# Single and paired substitutions in a nanobody against a DUF4298 domain-containing protein

The target is a DUF4298 domain-containing protein from the Chryseobacterium group.

Target sequence: MEIDLERITEMENALNQTDQLIKEMENLLKKWEENLPNYQKLYNYYYSEEWSKDFEAANENKFPVGFPHGVLSEDAAYNTLGDFRELSLRMLKIGVKGVE

Starting nanobody, the first template: QVQLQESGGGLVQAGSSLRLACAATGSTSSIGRNGWYRQAPGKQRGMVAIIKDHDNTYYADSVKGRFTISRDNAKNTVYLQMNSLKPEDTATYYCHAKHPSRLAAPGGPDGYWGQGTQVTVSS

In silico complex, binder last:
Amino acid sequence: MEIDLERITEMENALNQTDQLIKEMENLLKKWEENLPNYQKLYNYYYSEEWSKDFEAANENKFPVGFPHGVLSEDAAYNTLGDFRELSLRMLKIGVKGVE
Amino acid sequence: QVQLQESGGGLVQAGSSLRLACAATGSTSSIGRNGWYRQAPGKQRGMVAIIKDHDNTYYADSVKGRFTISRDNAKNTVYLQMNSLKPEDTATYYCHAKHPSRLAAPGGPDGYWGQGTQVTVSS
């Protein structure tokens, strides 16, 4: 019986690539999971009256010079929350394929 | 892609009411925030009212208590009810729609704008 070294090499490469991605994904998913409380705090803030009050104060230039308040720009919080959700949805879609 | 068309503008006397409508067509189901902005000659475009997901709203101080933003999702239409109009409300009014995600938003970072409708309030 002939040994197919090309097939074995291809499968060894697939194994190594998958192992490397597993390590990288595990680390990133840990960070993602650890960030969920920050996401929830930002979500609750953006949809609260406090964001609206702070947004108005920013538009009236009531903050100290140089104080970072990019979270009170028109789009920053909205876009960050949206992007976080979009990537969560992509994780679900890709994850389904992996557990078929 | 989303297309927005404003209607309902006109010339009215101070104290009158107007109702602006913004009809949306295209890929509207992904829009999570709508707004009305206005621009008077020689001024920068400014926010008037915003309606977010779950109908959470925000109003500029100059219009609080007089203007109401609302949305009819069945008609893909956003409204601005403008009561007790003042000459200072004279401007071109623009509707705006924005997808929350920059990763999924083919309309670019600024969202979608209508062509504008003129509101003129005389003394």
């Amino acid at each position: 019986m002939e040994i197919d070294l090309e097939r074995i090499t291809e499968m060894e490469n697939a194994l190594n690539q998958t192992d490397q991605l597993i390590k990288e994904m595990e680390n990133l998913l840990k960070k993602w999971e650890e960030n969920l409380p920050n996401y929830q705090k930002l979500y609750n803030y953006y949809y609260s009256e406090e964001w609206s009050k702070d947004f108005e104060a920013a538009n009236e230039n009531k903050f100290p010079v140089g104080f970072p308040h990019g979270v009170l720009s028109e789009d920053a919080a909205y876009n960050t929350l949206g992007d976080f959700r979009e990537l969560s949805l992509r994780m679900l879609k890709i994850g389904v394929k992996g557990v078929e | 892609q989303v297309q927005l068309q404003e209607s309902g503008g006109g010339l009215v006397q101070a104290g009158s009411s107007l109702r602006l409508a913004c009809a949306a067509t295209g890929s509207t189901s992904s829009i999570g925030r709508n707004g009305w902005y206005r621009q008077a000659p020689g001024k920068q475009r400014g926010m008037v009212a915003i309606i977010k997901d779950h109908d959470n709203t925000y109003y500029a101080d100059s219009v609080k208590g007089r203007f109401t933003i609302s949305r009819d999702n069945a008609k893909n239409t956003v409204y601005l009810q403008m009561n007790s109009l003042k000459p200072e409300d004279t401007a071109t009014y623009y509707c705006h729609a924005k997808h929350p995600s920059r990763l999924a938003a083919p309309g670019g970072p600024d969202g979608y704008w209508g062509q504008g409708t003129q509101v003129t309030v005389s003394s």

Everything here is computed, structures and outcomes alike: nobody has made or tested these binders, and every statement about binding is a prediction. Residues are counted sequentially along each chain.

## Round 1: arginine 33 to isoleucine

Arg33 is in the binder's CDR1. Its side chain hydrogen-bonds to the target's Tyr46 and to the backbone of Glu74, and forms a salt bridge with Asp75. It also lies against Tyr78, to which its own backbone hydrogen-bonds.

Arginine 33 to isoleucine vs. the template, predicted binding: advantage to the template, which stays as it was. The model gives no reliable placement for Ile33, so there are no new contacts to read. The likely reason is that isoleucine has neither the charge to pair with Asp75 nor a polar group to replace the side-chain hydrogen bonds.

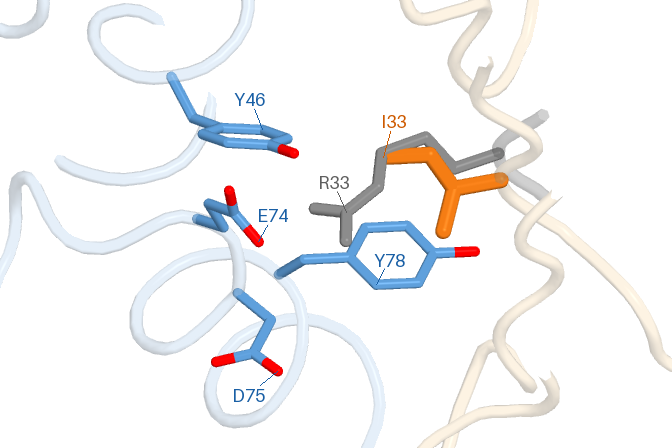
Arginine 33 to isoleucine, with the old side chain in gray, the new one in orange and the target's Tyr46, Glu74, Asp75 and Tyr78 in blue. Dashes in these pictures mark polar contacts in a single prediction; the text counts only contacts that most of the models share.

## Round 2: leucine 103 to tryptophan

Leu103, in CDR3, packs against the target's Asp83 and Leu87, and its backbone hydrogen-bonds to Asp83 and Arg90.

The leucine 103 to tryptophan variant is predicted to be a weaker binder than the template, so leucine stays. Trp103 has no trustworthy modelled position. Tryptophan is also hydrophobic, so its much greater bulk is the likelier problem.

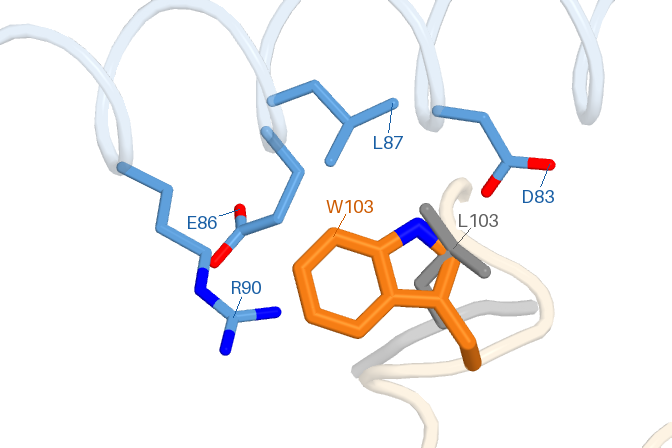
Leucine 103 to tryptophan, with the target's Asp83, Glu86, Leu87 and Arg90.

## Round 3: aspartate 53 to methionine

Asp53, in CDR2, packs against the target's Tyr47 and does nothing else there.

Relative to the template, predicted binding persists essentially unchanged, and the template is kept. Met53 rests on the same Tyr47. Nearby, the binder's Tyr58 picks up Trp51 but gives up Ser52, and Tyr37 loses its packing on Glu74. The tie suggests that the negative charge at 53 does little useful work.

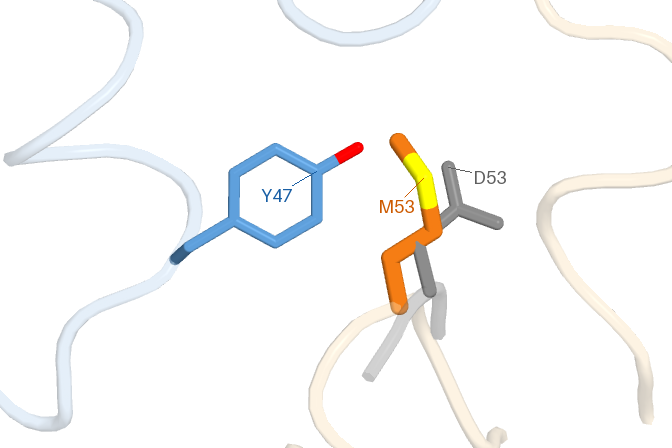
Aspartate 53 to methionine, beside the target's Tyr47.

## Round 4: proline 100 to phenylalanine and serine 101 to arginine

These are neighbors in CDR3. Pro100 packs on the target's Tyr78; Ser101 packs on Gly82 and hydrogen-bonds to Asp83.

In the double variant, recognition of the target is predicted to be far poorer than in the template, which carries on unchanged. Neither new side chain is placed with confidence. Both are much larger than what they replace, so crowding is a fair guess, but this round cannot divide the blame.

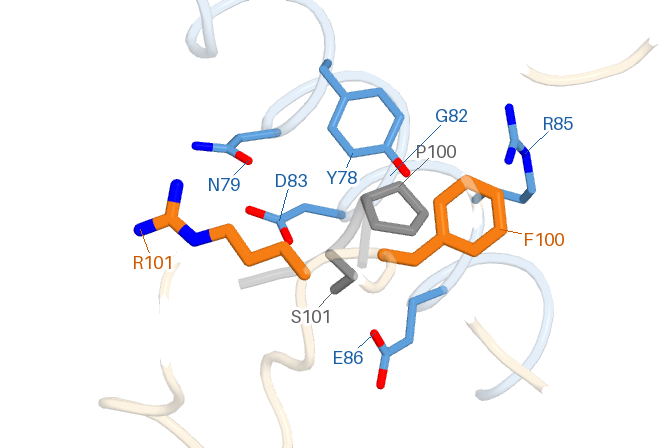
Proline 100 to phenylalanine and serine 101 to arginine, with target residues including Tyr78, Gly82, Asp83 and Glu86.

## Round 5: lysine 98 to isoleucine and serine 101 to histidine

Lys98, also in CDR3, forms a salt bridge with the target's Asp75, packs on Asp75 and Tyr78, and hydrogen-bonds to Tyr78 through its backbone. Ser101 has the contacts described in round 4.

Lysine 98 to isoleucine with serine 101 to histidine vs. the template, predicted binding: a large advantage to the template, which remains. The modelled pose is too uncertain to show what either new residue touches. Isoleucine cannot keep the salt bridge to Asp75, which probably hurts, though the histidine may contribute as well.

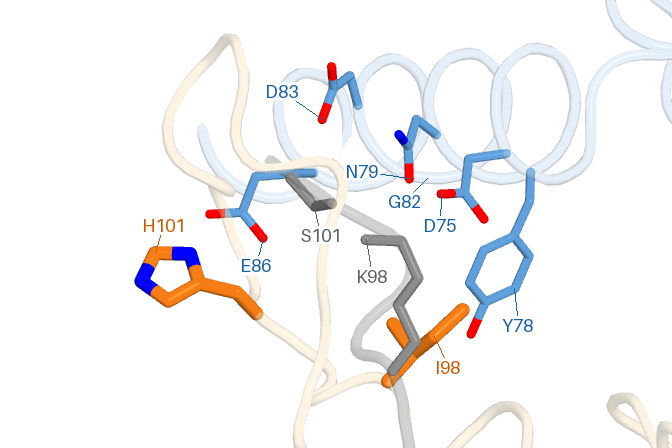
Lysine 98 to isoleucine and serine 101 to histidine, the variant laid onto the earlier design's pose, with target residues including Asp75, Tyr78 and Asp83.

## Round 6: serine 101 to arginine

This is one half of round 4 on its own. Ser101 again starts out packed on the target's Gly82 and hydrogen-bonded to Asp83.

The serine 101 to arginine variant is predicted to be a far weaker binder than the template, and serine stays. Arg101 cannot be placed reliably. This substitution is therefore enough by itself for a large predicted loss, while the effect of Phe100 remains unknown. Acidic Asp83 and Glu86 are close by, so charge alone should not disfavor arginine; its size is the likelier fault.

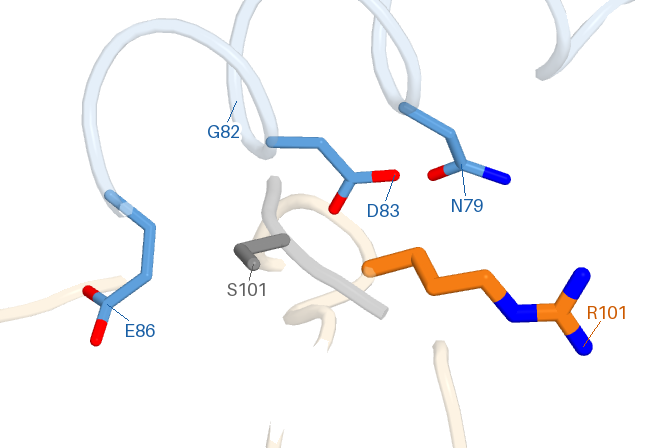
Serine 101 to arginine, with the target's Asn79, Gly82, Asp83 and Glu86.

## Round 7: lysine 52 to methionine

Lys52, in CDR2, packs on the target's Tyr46 and Tyr47, and its side chain hydrogen-bonds to the backbone of Tyr46.

Relative to the template, predicted binding deteriorates, and lysine is retained. No dependable position emerges for Met52. Methionine is long and flexible too, but it is uncharged and cannot replace lysine's hydrogen bond, which probably accounts for the loss.

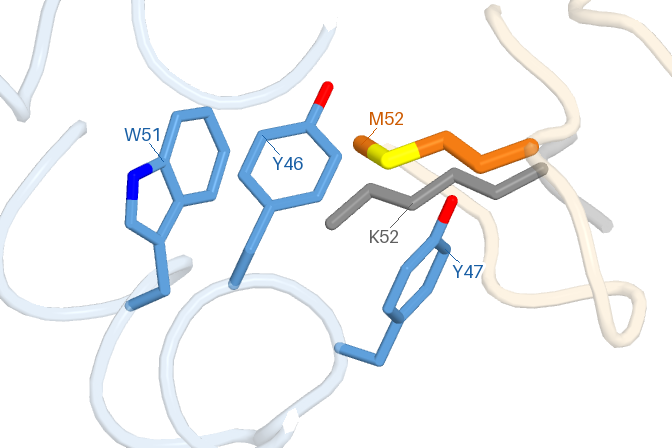
Lysine 52 to methionine, with the target's Tyr46, Tyr47 and Trp51.

## Round 8: lysine 98 to tyrosine

Position 98 returns, this time alone. Lys98 still has its salt bridge to the target's Asp75, its packing on Asp75 and Tyr78, and its backbone hydrogen bond to Tyr78.

In the lysine 98 to tyrosine variant, recognition of the target is predicted to be poorer than in the template, so lysine stays. Tyr98 is not confidently positioned. Tyrosine offers an aromatic ring but no positive charge for Asp75, and that missing charge is the simplest explanation.

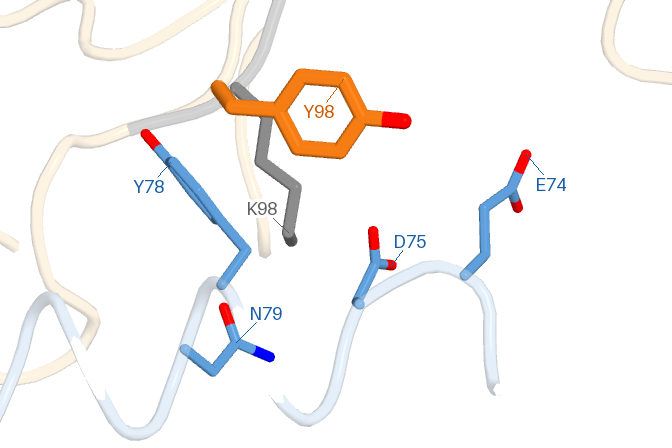
Lysine 98 to tyrosine, with the target's Glu74, Asp75, Tyr78 and Asn79.

## Round 9: serine 101 to aspartate and arginine 102 to tyrosine

Ser101 hydrogen-bonds to the target's Asp83 and packs on Gly82. Its CDR3 neighbor Arg102 forms a salt bridge with Asp83, packs on Asn79 and Asp83, and hydrogen-bonds to Asp83 through its backbone.

Serine 101 to aspartate with arginine 102 to tyrosine vs. the template, predicted binding: a large advantage to the template, which is unchanged. The model commits to no pose for either residue. The pair removes a positive charge and adds a negative one near Asp83, an unfavorable trade, but the two effects are not separated.

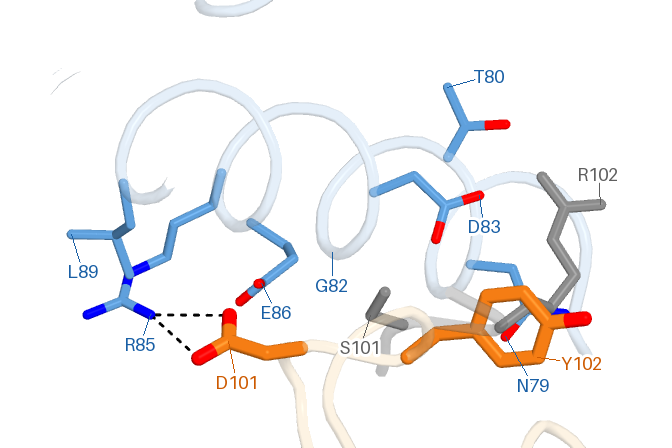
Serine 101 to aspartate and arginine 102 to tyrosine, with target residues including Asn79, Asp83 and Glu86.

## Round 10: leucine 103 to arginine

Leu103 still packs on the target's Asp83 and Leu87, with backbone hydrogen bonds to Asp83 and Arg90.

The leucine 103 to arginine variant is predicted to be a weaker binder than the template, and leucine remains. Arg103 has no clear modelled placement. A plausible reason is that a large charged side chain is a poor match for Leu87 and for the like-charged Arg90.

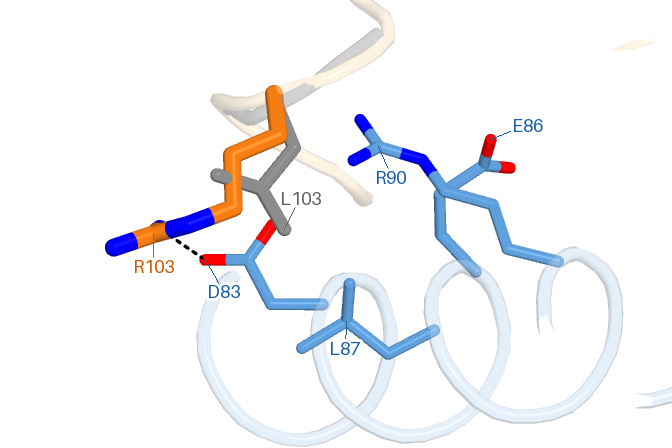
Leucine 103 to arginine, with the target's Asp83, Glu86, Leu87 and Arg90.

## Round 11: proline 100 to arginine

Pro100, in CDR3, packs on the target's Tyr78.

Relative to the template, predicted binding improves, and Arg100 is carried forward in the new template. Its own contacts are only marginal, grazing Tyr78, Gly82, Asp83 and Arg85. Elsewhere, the binder's Tyr58 gains packing on Glu56, and the backbone of His99 gains a hydrogen bond to Tyr78. The contacts do not fully explain the gain; a positive charge near an acidic stretch of the target may help.

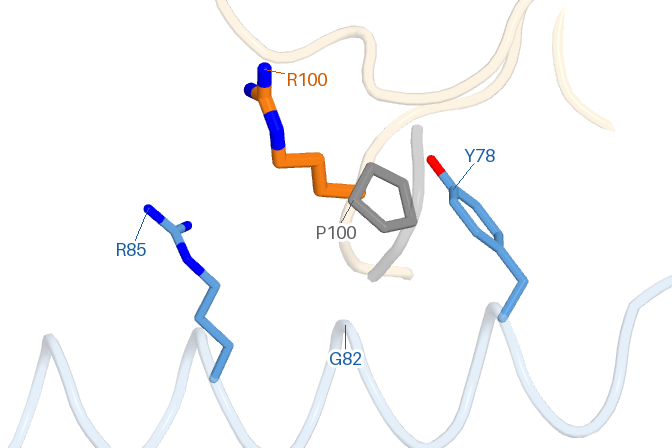
Proline 100 to arginine, with the target's Tyr78, Gly82 and Arg85.

## Round 12: arginine 100 to asparagine and serine 101 to aspartate

In the new template, Arg100 makes its slight contacts with the target's Tyr78, Gly82, Asp83 and Arg85. Ser101 hydrogen-bonds to Asp83 and packs on Glu86.

In this double variant, recognition of the target is predicted to be poorer than in the template, which keeps Arg100 and Ser101. Asn100 only grazes Tyr78 and Gly82, and Asp101 sits near the like-charged Glu86. Backbone hydrogen bonds from Arg102 to Asp83 and from Leu103 to Arg90 also disappear. Charge repulsion at 101 is a likely contributor, though the round does not isolate it.

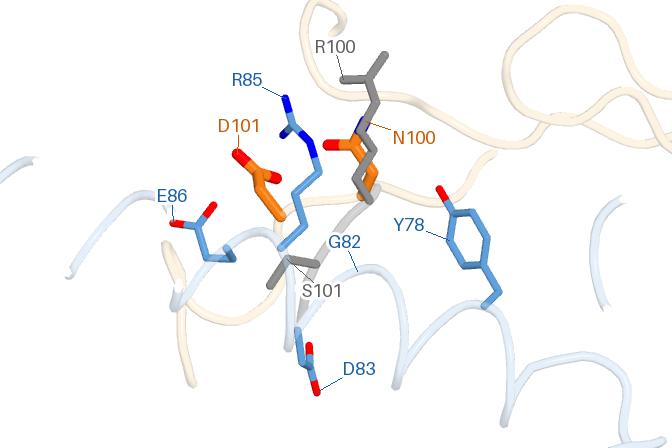
Arginine 100 to asparagine and serine 101 to aspartate, with target residues including Tyr78, Asp83 and Glu86.

## Round 13: tyrosine 58 to histidine

Tyr58, in CDR2, packs on the target's Ser52, Phe55 and Glu56 and hydrogen-bonds to Glu56.

Tyrosine 58 to histidine vs. the template, predicted binding: advantage to the variant, so His58 joins Arg100 in the template. His58 keeps all of those contacts and adds a hydrogen bond to Ser52, while the backbone of the binder's Asp61 gains one to Glu56. A smaller aromatic ring that is still polar seems to suit this spot.

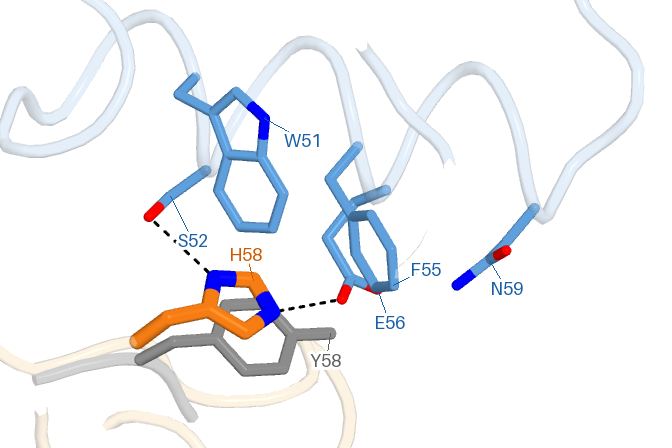
Tyrosine 58 to histidine, with target residues including Trp51, Ser52, Phe55 and Glu56.

## Round 14: glycine 32 to phenylalanine

Gly32, in CDR1, makes only slight contact with the target's Tyr78.

The glycine 32 to phenylalanine variant is predicted to be a weaker binder than the template, and glycine stays. Phe32 makes no more of Tyr78 than glycine does. Meanwhile Lys98 loses its backbone hydrogen bond to Tyr78, and Arg100 now packs on the like-charged Arg85. The added bulk probably disturbs its surroundings without earning a contact of its own.

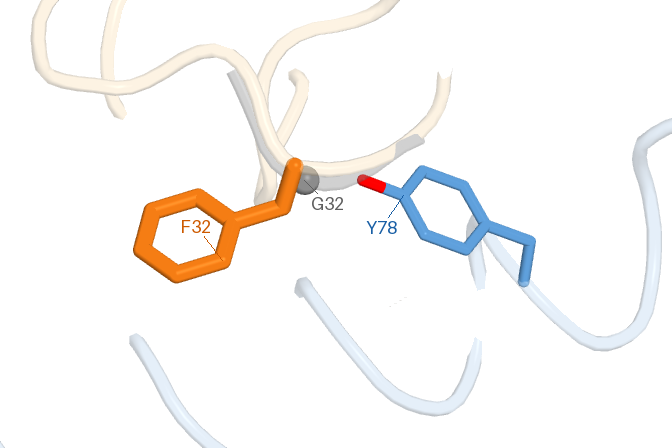
Glycine 32 to phenylalanine, beside the target's Tyr78.

## Round 15: asparagine 56 to serine and leucine 103 to proline

Asn56, in CDR2, packs on the target's Tyr47, and its side chain hydrogen-bonds to that residue's backbone. Leu103 packs on Asp83 and Leu87, with a backbone hydrogen bond to Arg90.

Relative to the template, predicted binding deteriorates sharply, and both original residues stay. Ser56 reproduces the contacts of Asn56, but Pro103 holds no steady contact with the target, and Ser101 loses its hydrogen bond to Asp83. That points toward proline 103 as the main trouble, without proving it.

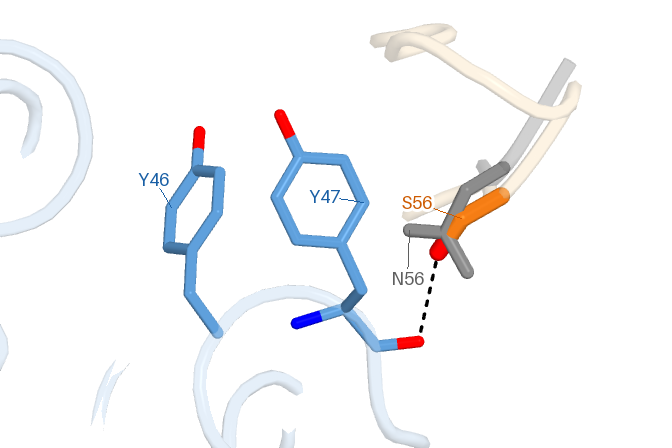
Asparagine 56 to serine, with the target's Tyr46 and Tyr47.

## Round 16: histidine 58 to asparagine and histidine 99 to glutamate

His58 hydrogen-bonds to the target's Ser52 and Glu56 and packs on Ser52, Phe55 and Glu56. His99, in CDR3, hydrogen-bonds to Tyr78 through its backbone.

In this double variant, recognition of the target is predicted to be poorer than in the template, which keeps both histidines. Asn58 holds the bond to Ser52 and packs on Trp51, but loses Phe55 and Glu56. Glu99 keeps its backbone bond. Lys64 gains a salt bridge with Glu56, yet Arg33 loses its hydrogen bond to Tyr46. Losing the aromatic ring at 58 may matter most, though the pairing leaves that open.

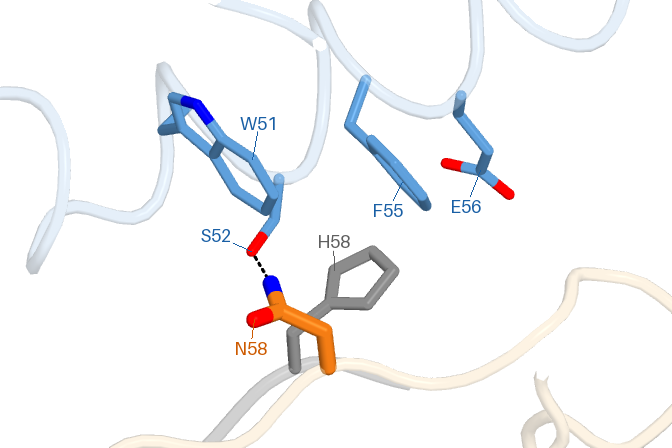
Histidine 58 to asparagine, with the target's Trp51, Ser52, Phe55 and Glu56.

## Round 17: aspartate 53 to proline and alanine 104 to leucine

In the current template, Asp53 only just reaches the target's Tyr47, and Ala104, in CDR3, only just reaches Glu86 and Arg90.

Aspartate 53 to proline with alanine 104 to leucine vs. the template, predicted binding: advantage to the variant, and both substitutions are adopted. Pro53 packs on Tyr47 and Tyr78, and Leu104 packs on Glu86. The backbone hydrogen bond from Lys98 to Tyr78 is lost, evidently at a tolerable cost. More nonpolar surface against the target is the likely benefit, but the two shares cannot be told apart.

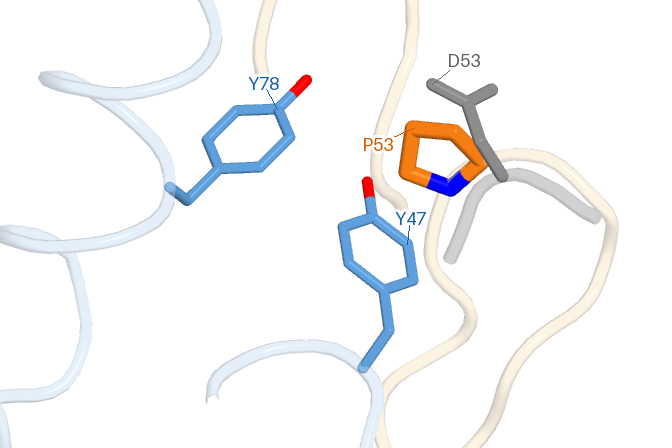
Aspartate 53 to proline, with the target's Tyr47 and Tyr78.

## The best design

The last template is the overall best. It carries Pro53, His58, Arg100 and Leu104, and is predicted to bind far better than the starting nanobody, with moderate confidence in its modelled interface.

Final sequence: QVQLQESGGGLVQAGSSLRLACAATGSTSSIGRNGWYRQAPGKQRGMVAIIKPHDNTHYADSVKGRFTISRDNAKNTVYLQMNSLKPEDTATYYCHAKHRSRLLAPGGPDGYWGQGTQVTVSS

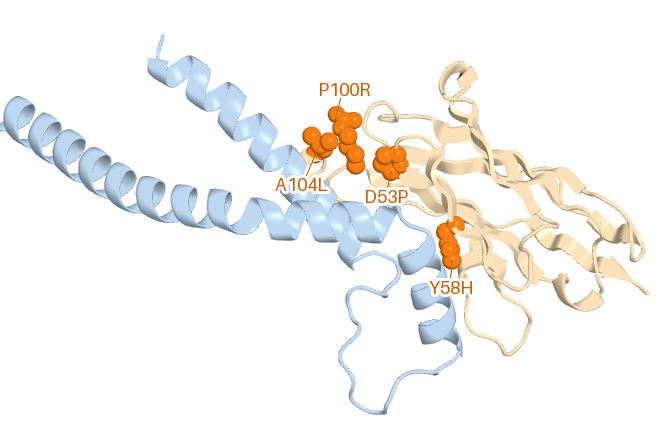
The whole final complex, with the target in pale blue, the binder in pale orange and the side chains that differ from the start as orange spheres.

## What this target wants from a binder

The predictions favor positive charge facing the target's acidic residues. Arg33 and Lys98 both pair with Asp75, and no uncharged replacement tried at either position holds up. Arg102 pairs with Asp83 and looks worth keeping, although it was changed only alongside Ser101. Lys52 is best left as lysine, for its hydrogen bond to the backbone of Tyr46.

Position 103 favors leucine: tryptophan and arginine each do worse alone, and proline does badly in a pair. Position 101 favors small, uncharged serine. Arginine alone is strongly disfavored there, and histidine and aspartate appear only in losing pairs. Glycine suits position 32, where phenylalanine adds bulk without contact.

Position 58 favors a ring that can also hydrogen-bond, histidine over tyrosine, beside Ser52, Phe55 and Glu56. Arginine beats proline at 100, for reasons the contacts leave partly open. At 53 the aspartate is dispensable, and proline there together with leucine at 104 is favorable, with the credit undivided.

What to avoid, on these predictions, is removing the positive charges that face Asp75, adding negative charge near Asp83 and Glu86, and forcing bulk into positions 32, 101 or 103.